Scientist: The target is a winged helix-turn-helix transcriptional regulator from Myxococcota: MSDAKRQRAAADIAALLDTPLLRALAEPARLEVLKVLLVHGRGDVASIAEHLPQDRSVVSRHLQTLEDAGVVRSTREGRHRLYEIEGDFLVERFDFLAARMRQLSSICCPPVTDTKKKRA

The starting binder is a nanobody, numbered sequentially along its chain: QVQLQESGGGLVQAGGSLRLSCAASEHDFDAYAGGWFRQAPGKEREFVAAISPKGSVTYYADSVKGRFTISRDNAKRTQYLQMSSLKPEDTAVYYCAANLIGGNITREENYDYWGQGTQVTVSS

The two are predicted to dock like this:
Amino acid sequence: MSDAKRQRAAADIAALLDTPLLRALAEPARLEVLKVLLVHGRGDVASIAEHLPQDRSVVSRHLQTLEDAGVVRSTREGRHRLYEIEGDFLVERFDFLAARMRQLSSICCPPVTDTKKKRA
Amino acid sequence: QVQLQESGGGLVQAGGSLRLSCAASEHDFDAYAGGWFRQAPGKEREFVAAISPKGSVTYYADSVKGRFTISRDNAKRTQYLQMSSLKPEDTAVYYCAANLIGGNITREENYDYWGQGTQVTVSS
């Protein structure tokens, strides 16, 4: 595999990893919001915030970021906007990332030279 | 670079059906989520339907649920919008769009590639 081909593949996977999805999941406080949805199921901002130390406005901003990234979806039921995890969509996204990483792994790594094998 | 071409638009009477097709030039089509959007005269473009890259998840605007079906055939690099029980309110230019992994696929700002649009006219 030529070095140019590996460089192109690396640039492609790096751009793929710098995505709204991964950025949305990189914040610990935002992951606490996701935990509430995993444990308690779908809910509105008020019911989610009851389980968290953050106030409703902070929770609402986290939910918006998660929704913009496709991690959660919201639907209106009466006067409430209910959020839930986009589980099947997330599985597809992570399957795609794993497949691209597997493709990169198959072309990425030149063999280690024999002269340094035991010290590495 | 993805190039998208819609087909299947036309004039149809209320209650009728149409199937829109969107062919893509990119051989890596299964990396792209697909979407359909529409714009009626004097209105802003609105979301109609979206489908995940493998086709396992679909989304619909409330106004079309139960009447429209989005699907895709990745071997043919084509996505489809089957429209049934058409109403005059469905009259619009319909746009095919593609998203390379990123964000909520019901949001038009997350779509990188767009077709030129196809006119659908539903007569009363």

What is the site like?

Colleague: It is mostly helical. The target offers the acids Glu67, Asp68, Glu86 and Glu92 alongside the aromatic rings of Phe89 and Phe96, and the nanobody meets them chiefly through its CDR2 and CDR3 loops. All structures and binding outcomes here are computational estimates, and none has been measured.

Scientist: What does Ile101Gly/Ile105Leu do in CDR3?

Colleague: Predicted affinity is lower, so the start remains the running best. Ile101 rests against target Arg93 and Phe96, and Ile105 against target Phe89. Glycine removes one side chain and leucine reshapes the other, which may weaken the nonpolar fit. The mutant has no reliable placement.

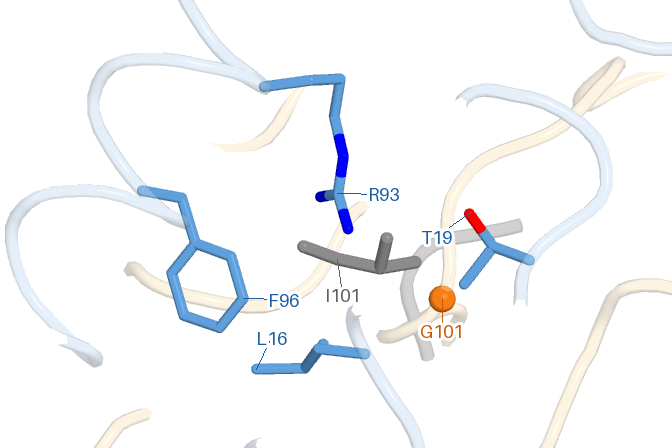
Ile101Gly with target Leu16, Thr19, Arg93 and Phe96, the old side chain in gray, the new in orange and the target in blue. In every panel, a dashed line is a polar contact in that particular model; the text follows the consensus of the predictions, so the two can differ.

Scientist: And Ser52Ile/Pro53Ser, in CDR2?

Colleague: It is inferior by the score. Ser52 hydrogen-bonds to target Glu92 and lies against Phe89, while Pro53 only grazes Glu92. Isoleucine adds bulk and cannot make that side-chain bond, a possible reason the binding position becomes uncertain.

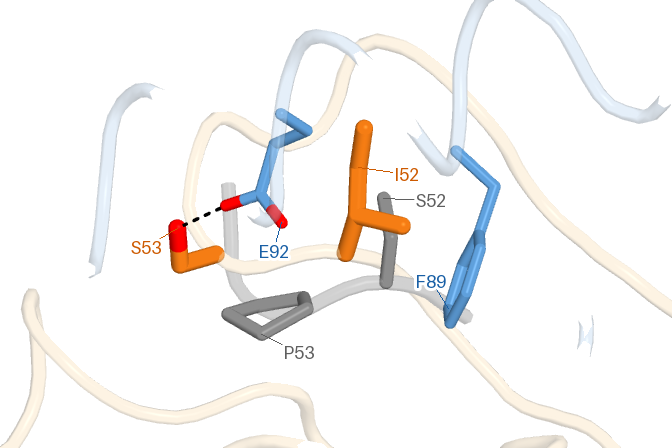
Ser52Ile/Pro53Ser with target Phe89 and Glu92.

Scientist: How about Ser52Lys/Tyr59Gln?

Colleague: That is expected to hurt. Lysine might seem to suit target Glu92, but it is much longer than serine. Glutamine also replaces the CDR2 tyrosine that leans on and hydrogen-bonds to target Glu86. With no dependable pose, either change could be responsible.

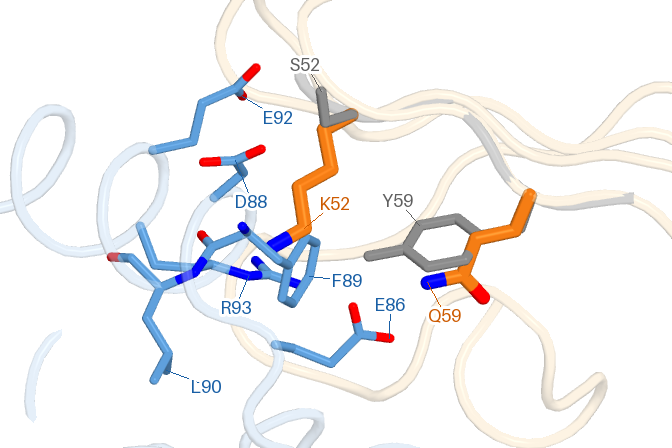
Ser52Lys/Tyr59Gln laid onto the earlier pose, with target Glu86, Phe89, Glu92 and neighbors.

Scientist: What happens with Asp28Glu/Ser52His?

Colleague: Predicted affinity falls. Asp28, in CDR1, has no stable target partner, so suspicion rests on the histidine ring, which may crowd the space by target Phe89 and Glu92. The model cannot settle on a complex.

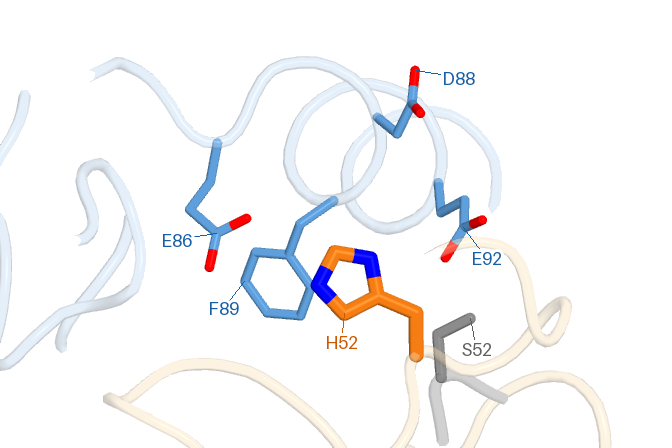
Ser52His with target Glu86, Asp88, Phe89 and Glu92.

Scientist: And Asp28Gly/Tyr59Val?

Colleague: This mutant is inferior by the score, and the start still stands. Valine has neither tyrosine's reach nor its hydroxyl for target Glu86. That is the likelier loss, though the docking is too uncertain to show it.

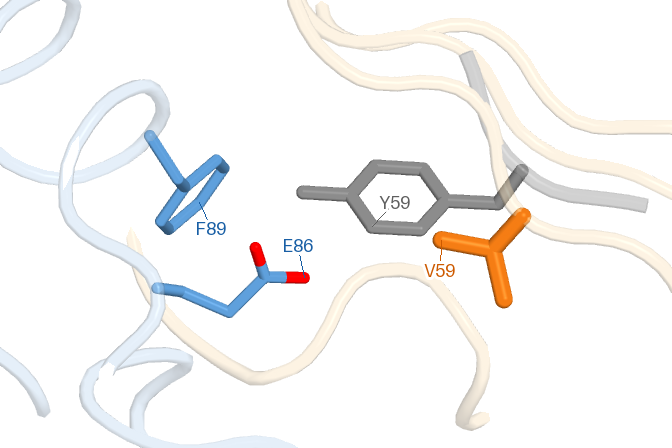
Tyr59Val with target Glu86 and Phe89.

Scientist: What about Pro53Val/Ile101His/Glu109Arg?

Colleague: Predicted affinity is higher, and this becomes the running best. Val53 packs against target Phe96 and, having the backbone NH that proline lacks, hydrogen-bonds to Glu92. His101 leaves target Arg93 and Phe96 for Pro20 and a backbone hydrogen bond to Thr19. In CDR3, Arg109 replaces an unengaged acid and forms a salt bridge with target Asp68. Any of these may contribute, and the gain comes despite binder Lys54 losing its salt bridge to target Asp95.

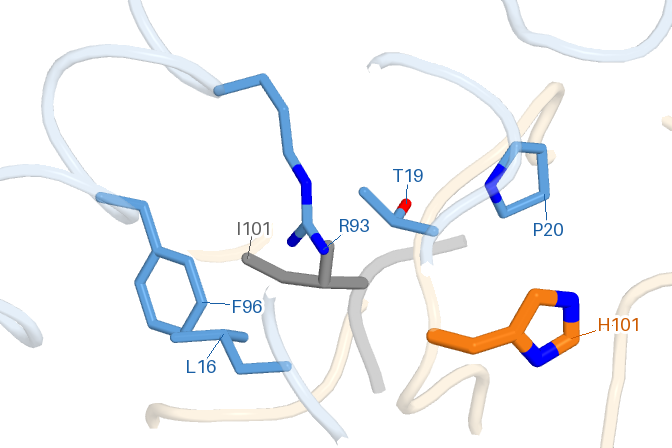
Ile101His with target Leu16, Thr19, Pro20, Arg93 and Phe96.

Scientist: From there, what does Asp28Pro/Ile105Pro do?

Colleague: It is expected to hurt greatly. Pro28 stays clear of the target, and Pro105 still touches target Phe89. Binder Tyr59 loses its contact with that ring, while binder Asp30 gains a salt bridge to target Arg100. These shifts hardly explain so large a drop; the prolines may strain their loops.

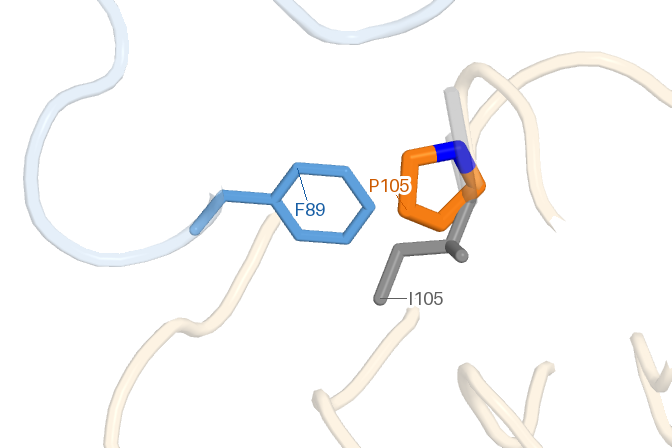
Ile105Pro with target Phe89.

Scientist: And Lys54Leu/Leu100Phe?

Colleague: It is superior by the score, so both changes enter the running best. Leu54 keeps lysine's packing and backbone hydrogen bond with target Glu92 and adds contact with Phe96. With the salt bridge already gone, a nonpolar side chain plausibly suits this spot. Phe100, in CDR3, has no consistent target contact, so its part is unclear.

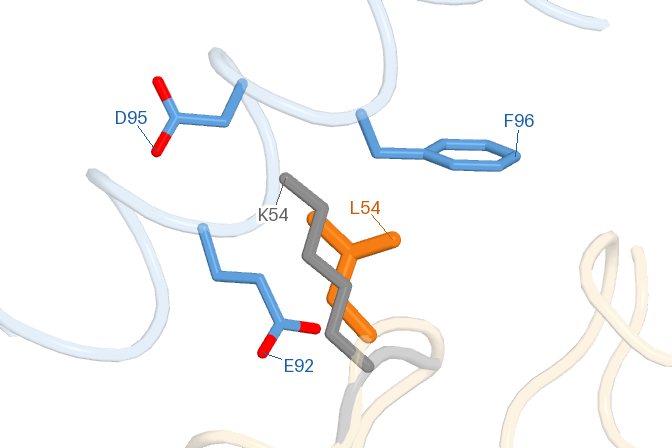
Lys54Leu with target Glu92, Asp95 and Phe96.

Scientist: How does Leu54Phe/Gly55Phe/Asn104Tyr fare?

Colleague: Predicted affinity is far lower. Gly55 sits just beside target Glu92, perhaps without room for a ring. In CDR3, Asn104 hydrogen-bonds to the backbone of target Glu67 and Asp68, a close fit that tyrosine may disrupt. No trustworthy pose emerges to separate the effects.

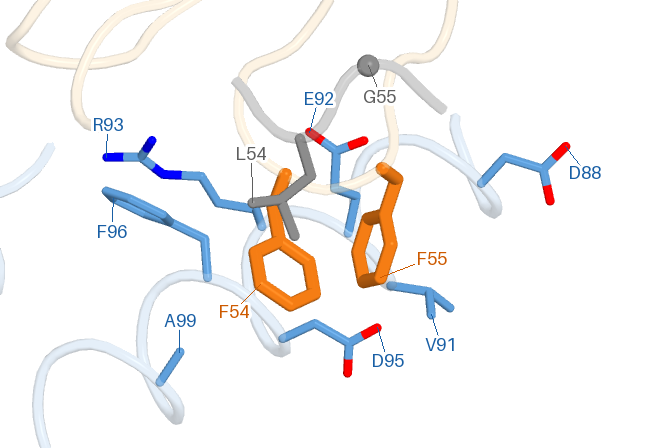
Leu54Phe/Gly55Phe laid onto the earlier pose, with target Glu92, Asp95, Phe96 and neighbors.

Scientist: What about Ala31Phe/Ser52Gly?

Colleague: It is about level by the score, and neither change is kept. In CDR1, Phe31 packs against target Arg100, which alanine only brushes. Gly52 gives up the hydrogen bond to target Glu92, but binder Gly55 gains one through its backbone, and binder Leu54 and Val57 reach target Asp95 and Phe89. Gains and losses may cancel.

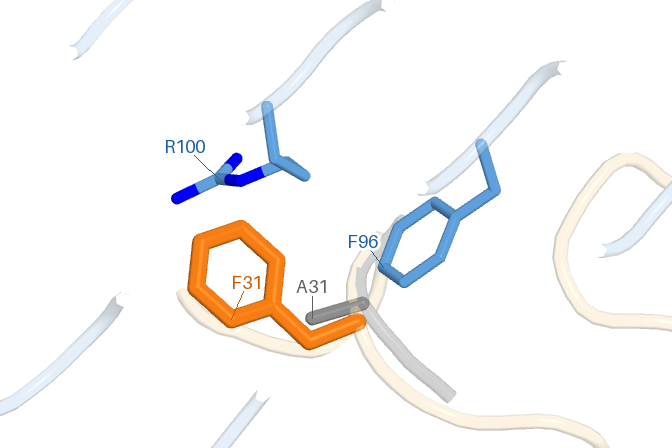
Ala31Phe with target Phe96 and Arg100.

Scientist: And Leu54Phe/Asn110Leu?

Colleague: Predicted affinity is essentially unchanged, so the running best stays. Phe54 keeps leucine's contacts and adds target Asp95. Position 110, in CDR3, only skims target Asp68 either way, and binder Arg107 stops packing against target Glu67. Since Phe54 is tolerated here, the earlier triple mutant probably suffers from Gly55Phe or Asn104Tyr.

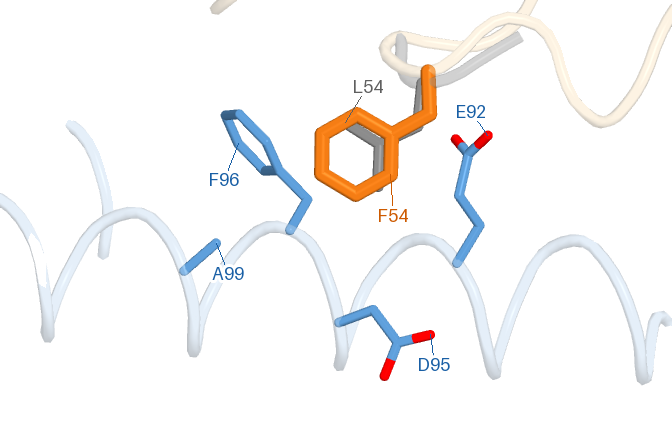
Leu54Phe with target Glu92, Asp95, Phe96 and Ala99.

Scientist: What does restoring the starting residues with His101Ile/Arg109Glu do?

Colleague: It is expected to hurt. Ile101 loses the backbone hydrogen bond to target Thr19 and makes only glancing contacts. Glu109 loses the salt bridge to target Asp68 and brings negative charge toward an acidic patch. This supports keeping the pair, without showing which matters more.

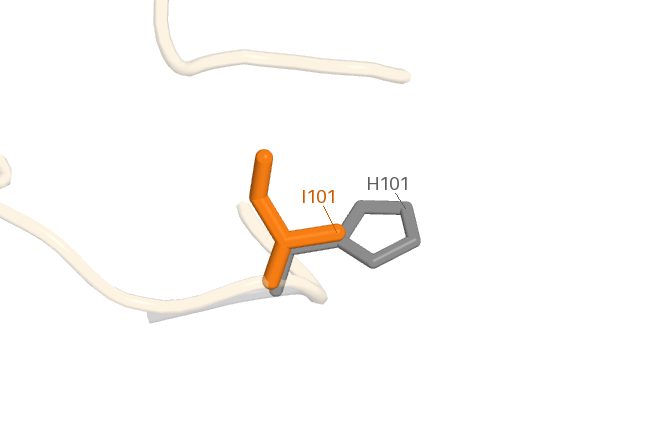
His101Ile, with no target residue near enough to be drawn.

Scientist: How about Ser52Asp/Gly103Pro/Asn104Asp?

Colleague: It is far inferior by the score. The aspartates replace hydrogen-bond donors, one beside target Glu92 and one beside Glu67 and Asp68, so repulsion is plausible. Proline also stiffens CDR3 where glycine skirts target Asp68 through Gly70. The binder can no longer be placed with confidence.

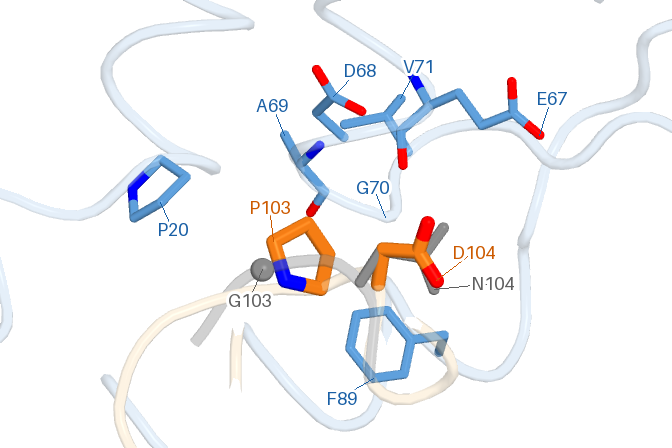
Gly103Pro/Asn104Asp laid onto the earlier pose, with target Glu67, Asp68, Ala69, Gly70 and neighbors.

Scientist: And Ser52Tyr/Val57Arg/Arg107Tyr?

Colleague: Predicted affinity drops sharply. Tyr107 cannot replace arginine's salt bridges to target Glu67 and Asp68, and Tyr52 puts a large ring by target Glu92. Arg57 might complement target Asp88, which valine rests on, but the mutant has no convincing pose in which to check that.

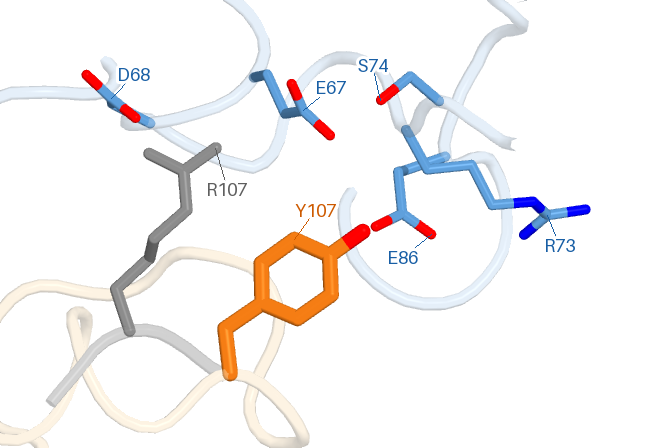
Arg107Tyr with target Glu67, Asp68, Arg73, Ser74 and Glu86.

Scientist: What does Asp30Tyr/Ser56Ala do?

Colleague: It is inferior by the score. Tyr30 gives CDR1 a new contact with target Asp12, and binder Gly55 gains a backbone hydrogen bond to target Glu92. Ala56 keeps its own backbone bond to Glu92 but loses the one from serine's hydroxyl, which may outweigh those additions.

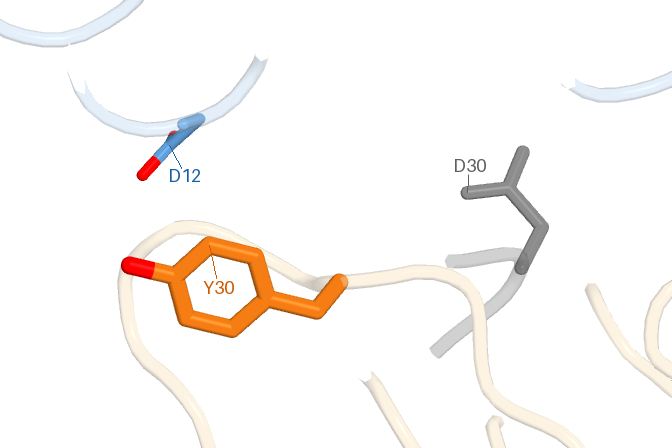
Asp30Tyr with target Asp12, the old binder laid onto the new pose.

Scientist: What about Val53Ile/Asn104Leu?

Colleague: That is expected to hurt a great deal. Ile53 makes the same contacts as valine. Leu104 keeps the packing and backbone bond with target Asp68, but has no amide to bond to the Glu67 backbone. Binder His101 also loses its bond to target Thr19. I would infer that the amide helps seat CDR3, although it is never changed alone.

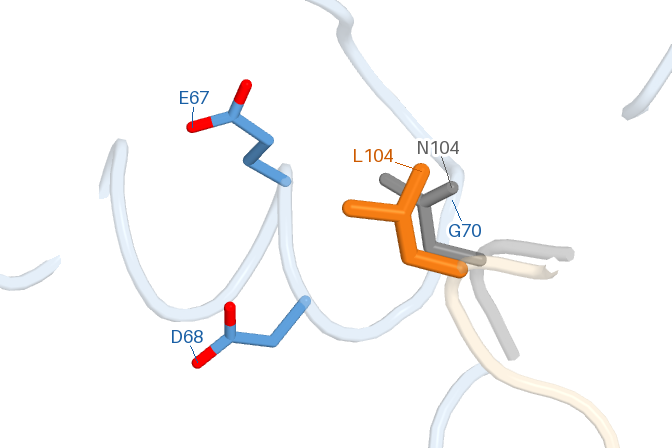
Asn104Leu with target Glu67, Asp68 and Gly70.

Scientist: And Ala31Phe/Gly34Leu, both in CDR1?

Colleague: Predicted affinity rises, making this the running best. Phe31 now nestles against target Asp12, Leu16, Phe96 and Arg100. Binder Phe100 gains contact with target Ala15 and Leu16, and binder His101 hydrogen-bonds to the Ala15 backbone. Leu34 has no lasting target contact, but may support the loops from within. Phe31 brings no net gain alongside Gly52, so its value may depend on its surroundings.

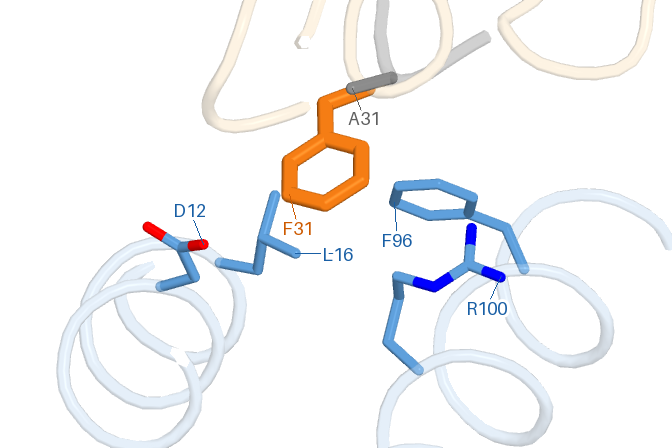
Ala31Phe with target Asp12, Leu16, Phe96 and Arg100.

Scientist: How does Phe100Asp/Arg109Met fare?

Colleague: It is inferior by the score. Asp100 loses the ring's packing against target Ala15 and Leu16, nonpolar residues ill suited to a charge. Neutral Met109 loses the salt bridge to target Asp68. Binder His101 also lets go of target Ala15, Asp18 and Thr19, suggesting that these CDR3 contacts depend on one another.

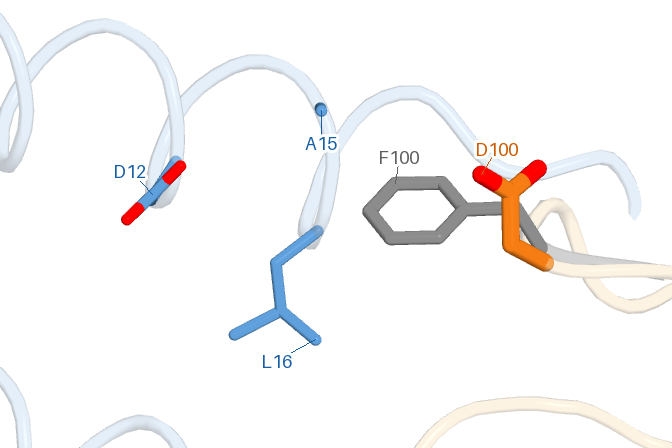
Phe100Asp with target Asp12, Ala15 and Leu16.

Scientist: Which design is best overall?

Colleague: The one carrying Ala31Phe/Gly34Leu/Pro53Val/Lys54Leu/Leu100Phe/Ile101His/Glu109Arg. Its predicted affinity is far higher than the start's, and its interface is modelled with confidence.

Its sequence is: QVQLQESGGGLVQAGGSLRLSCAASEHDFDFYALGWFRQAPGKEREFVAAISVLGSVTYYADSVKGRFTISRDNAKRTQYLQMSSLKPEDTAVYYCAANFHGGNITRERNYDYWGQGTQVTVSS

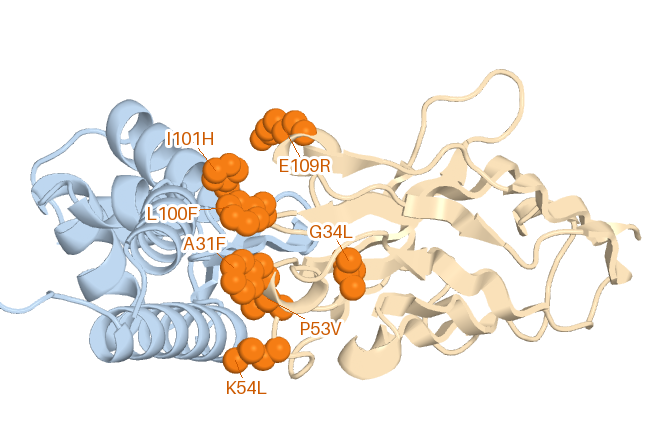
The final complex, with the target pale blue, the binder pale orange and side chains that differ from the start as orange spheres.

Scientist: So what does this target want from a binder?

Colleague: The predictions favor nonpolar side chains over target Ala15, Leu16, Phe89 and Phe96, supplied by binder Phe31, Val53, Leu54, Phe100 and Ile105, with Leu34 in the background. They favor hydrogen-bond donors for the acids: Ser52, Ser56 and the CDR2 backbone at target Glu92, and Tyr59 at target Glu86. Target Glu67 and Asp68 suit the amide of Asn104 and the positive charges of Arg107 and Arg109, while His101 bonds to the target backbone at Ala15 and Asp18.

They disfavor larger residues at binder position 52, bulk at 55, acids facing the target's acids, prolines at 103 or 105, and losing the polar groups at 56, 59 or 104. Because every mutant combines changes, each preference remains an inference.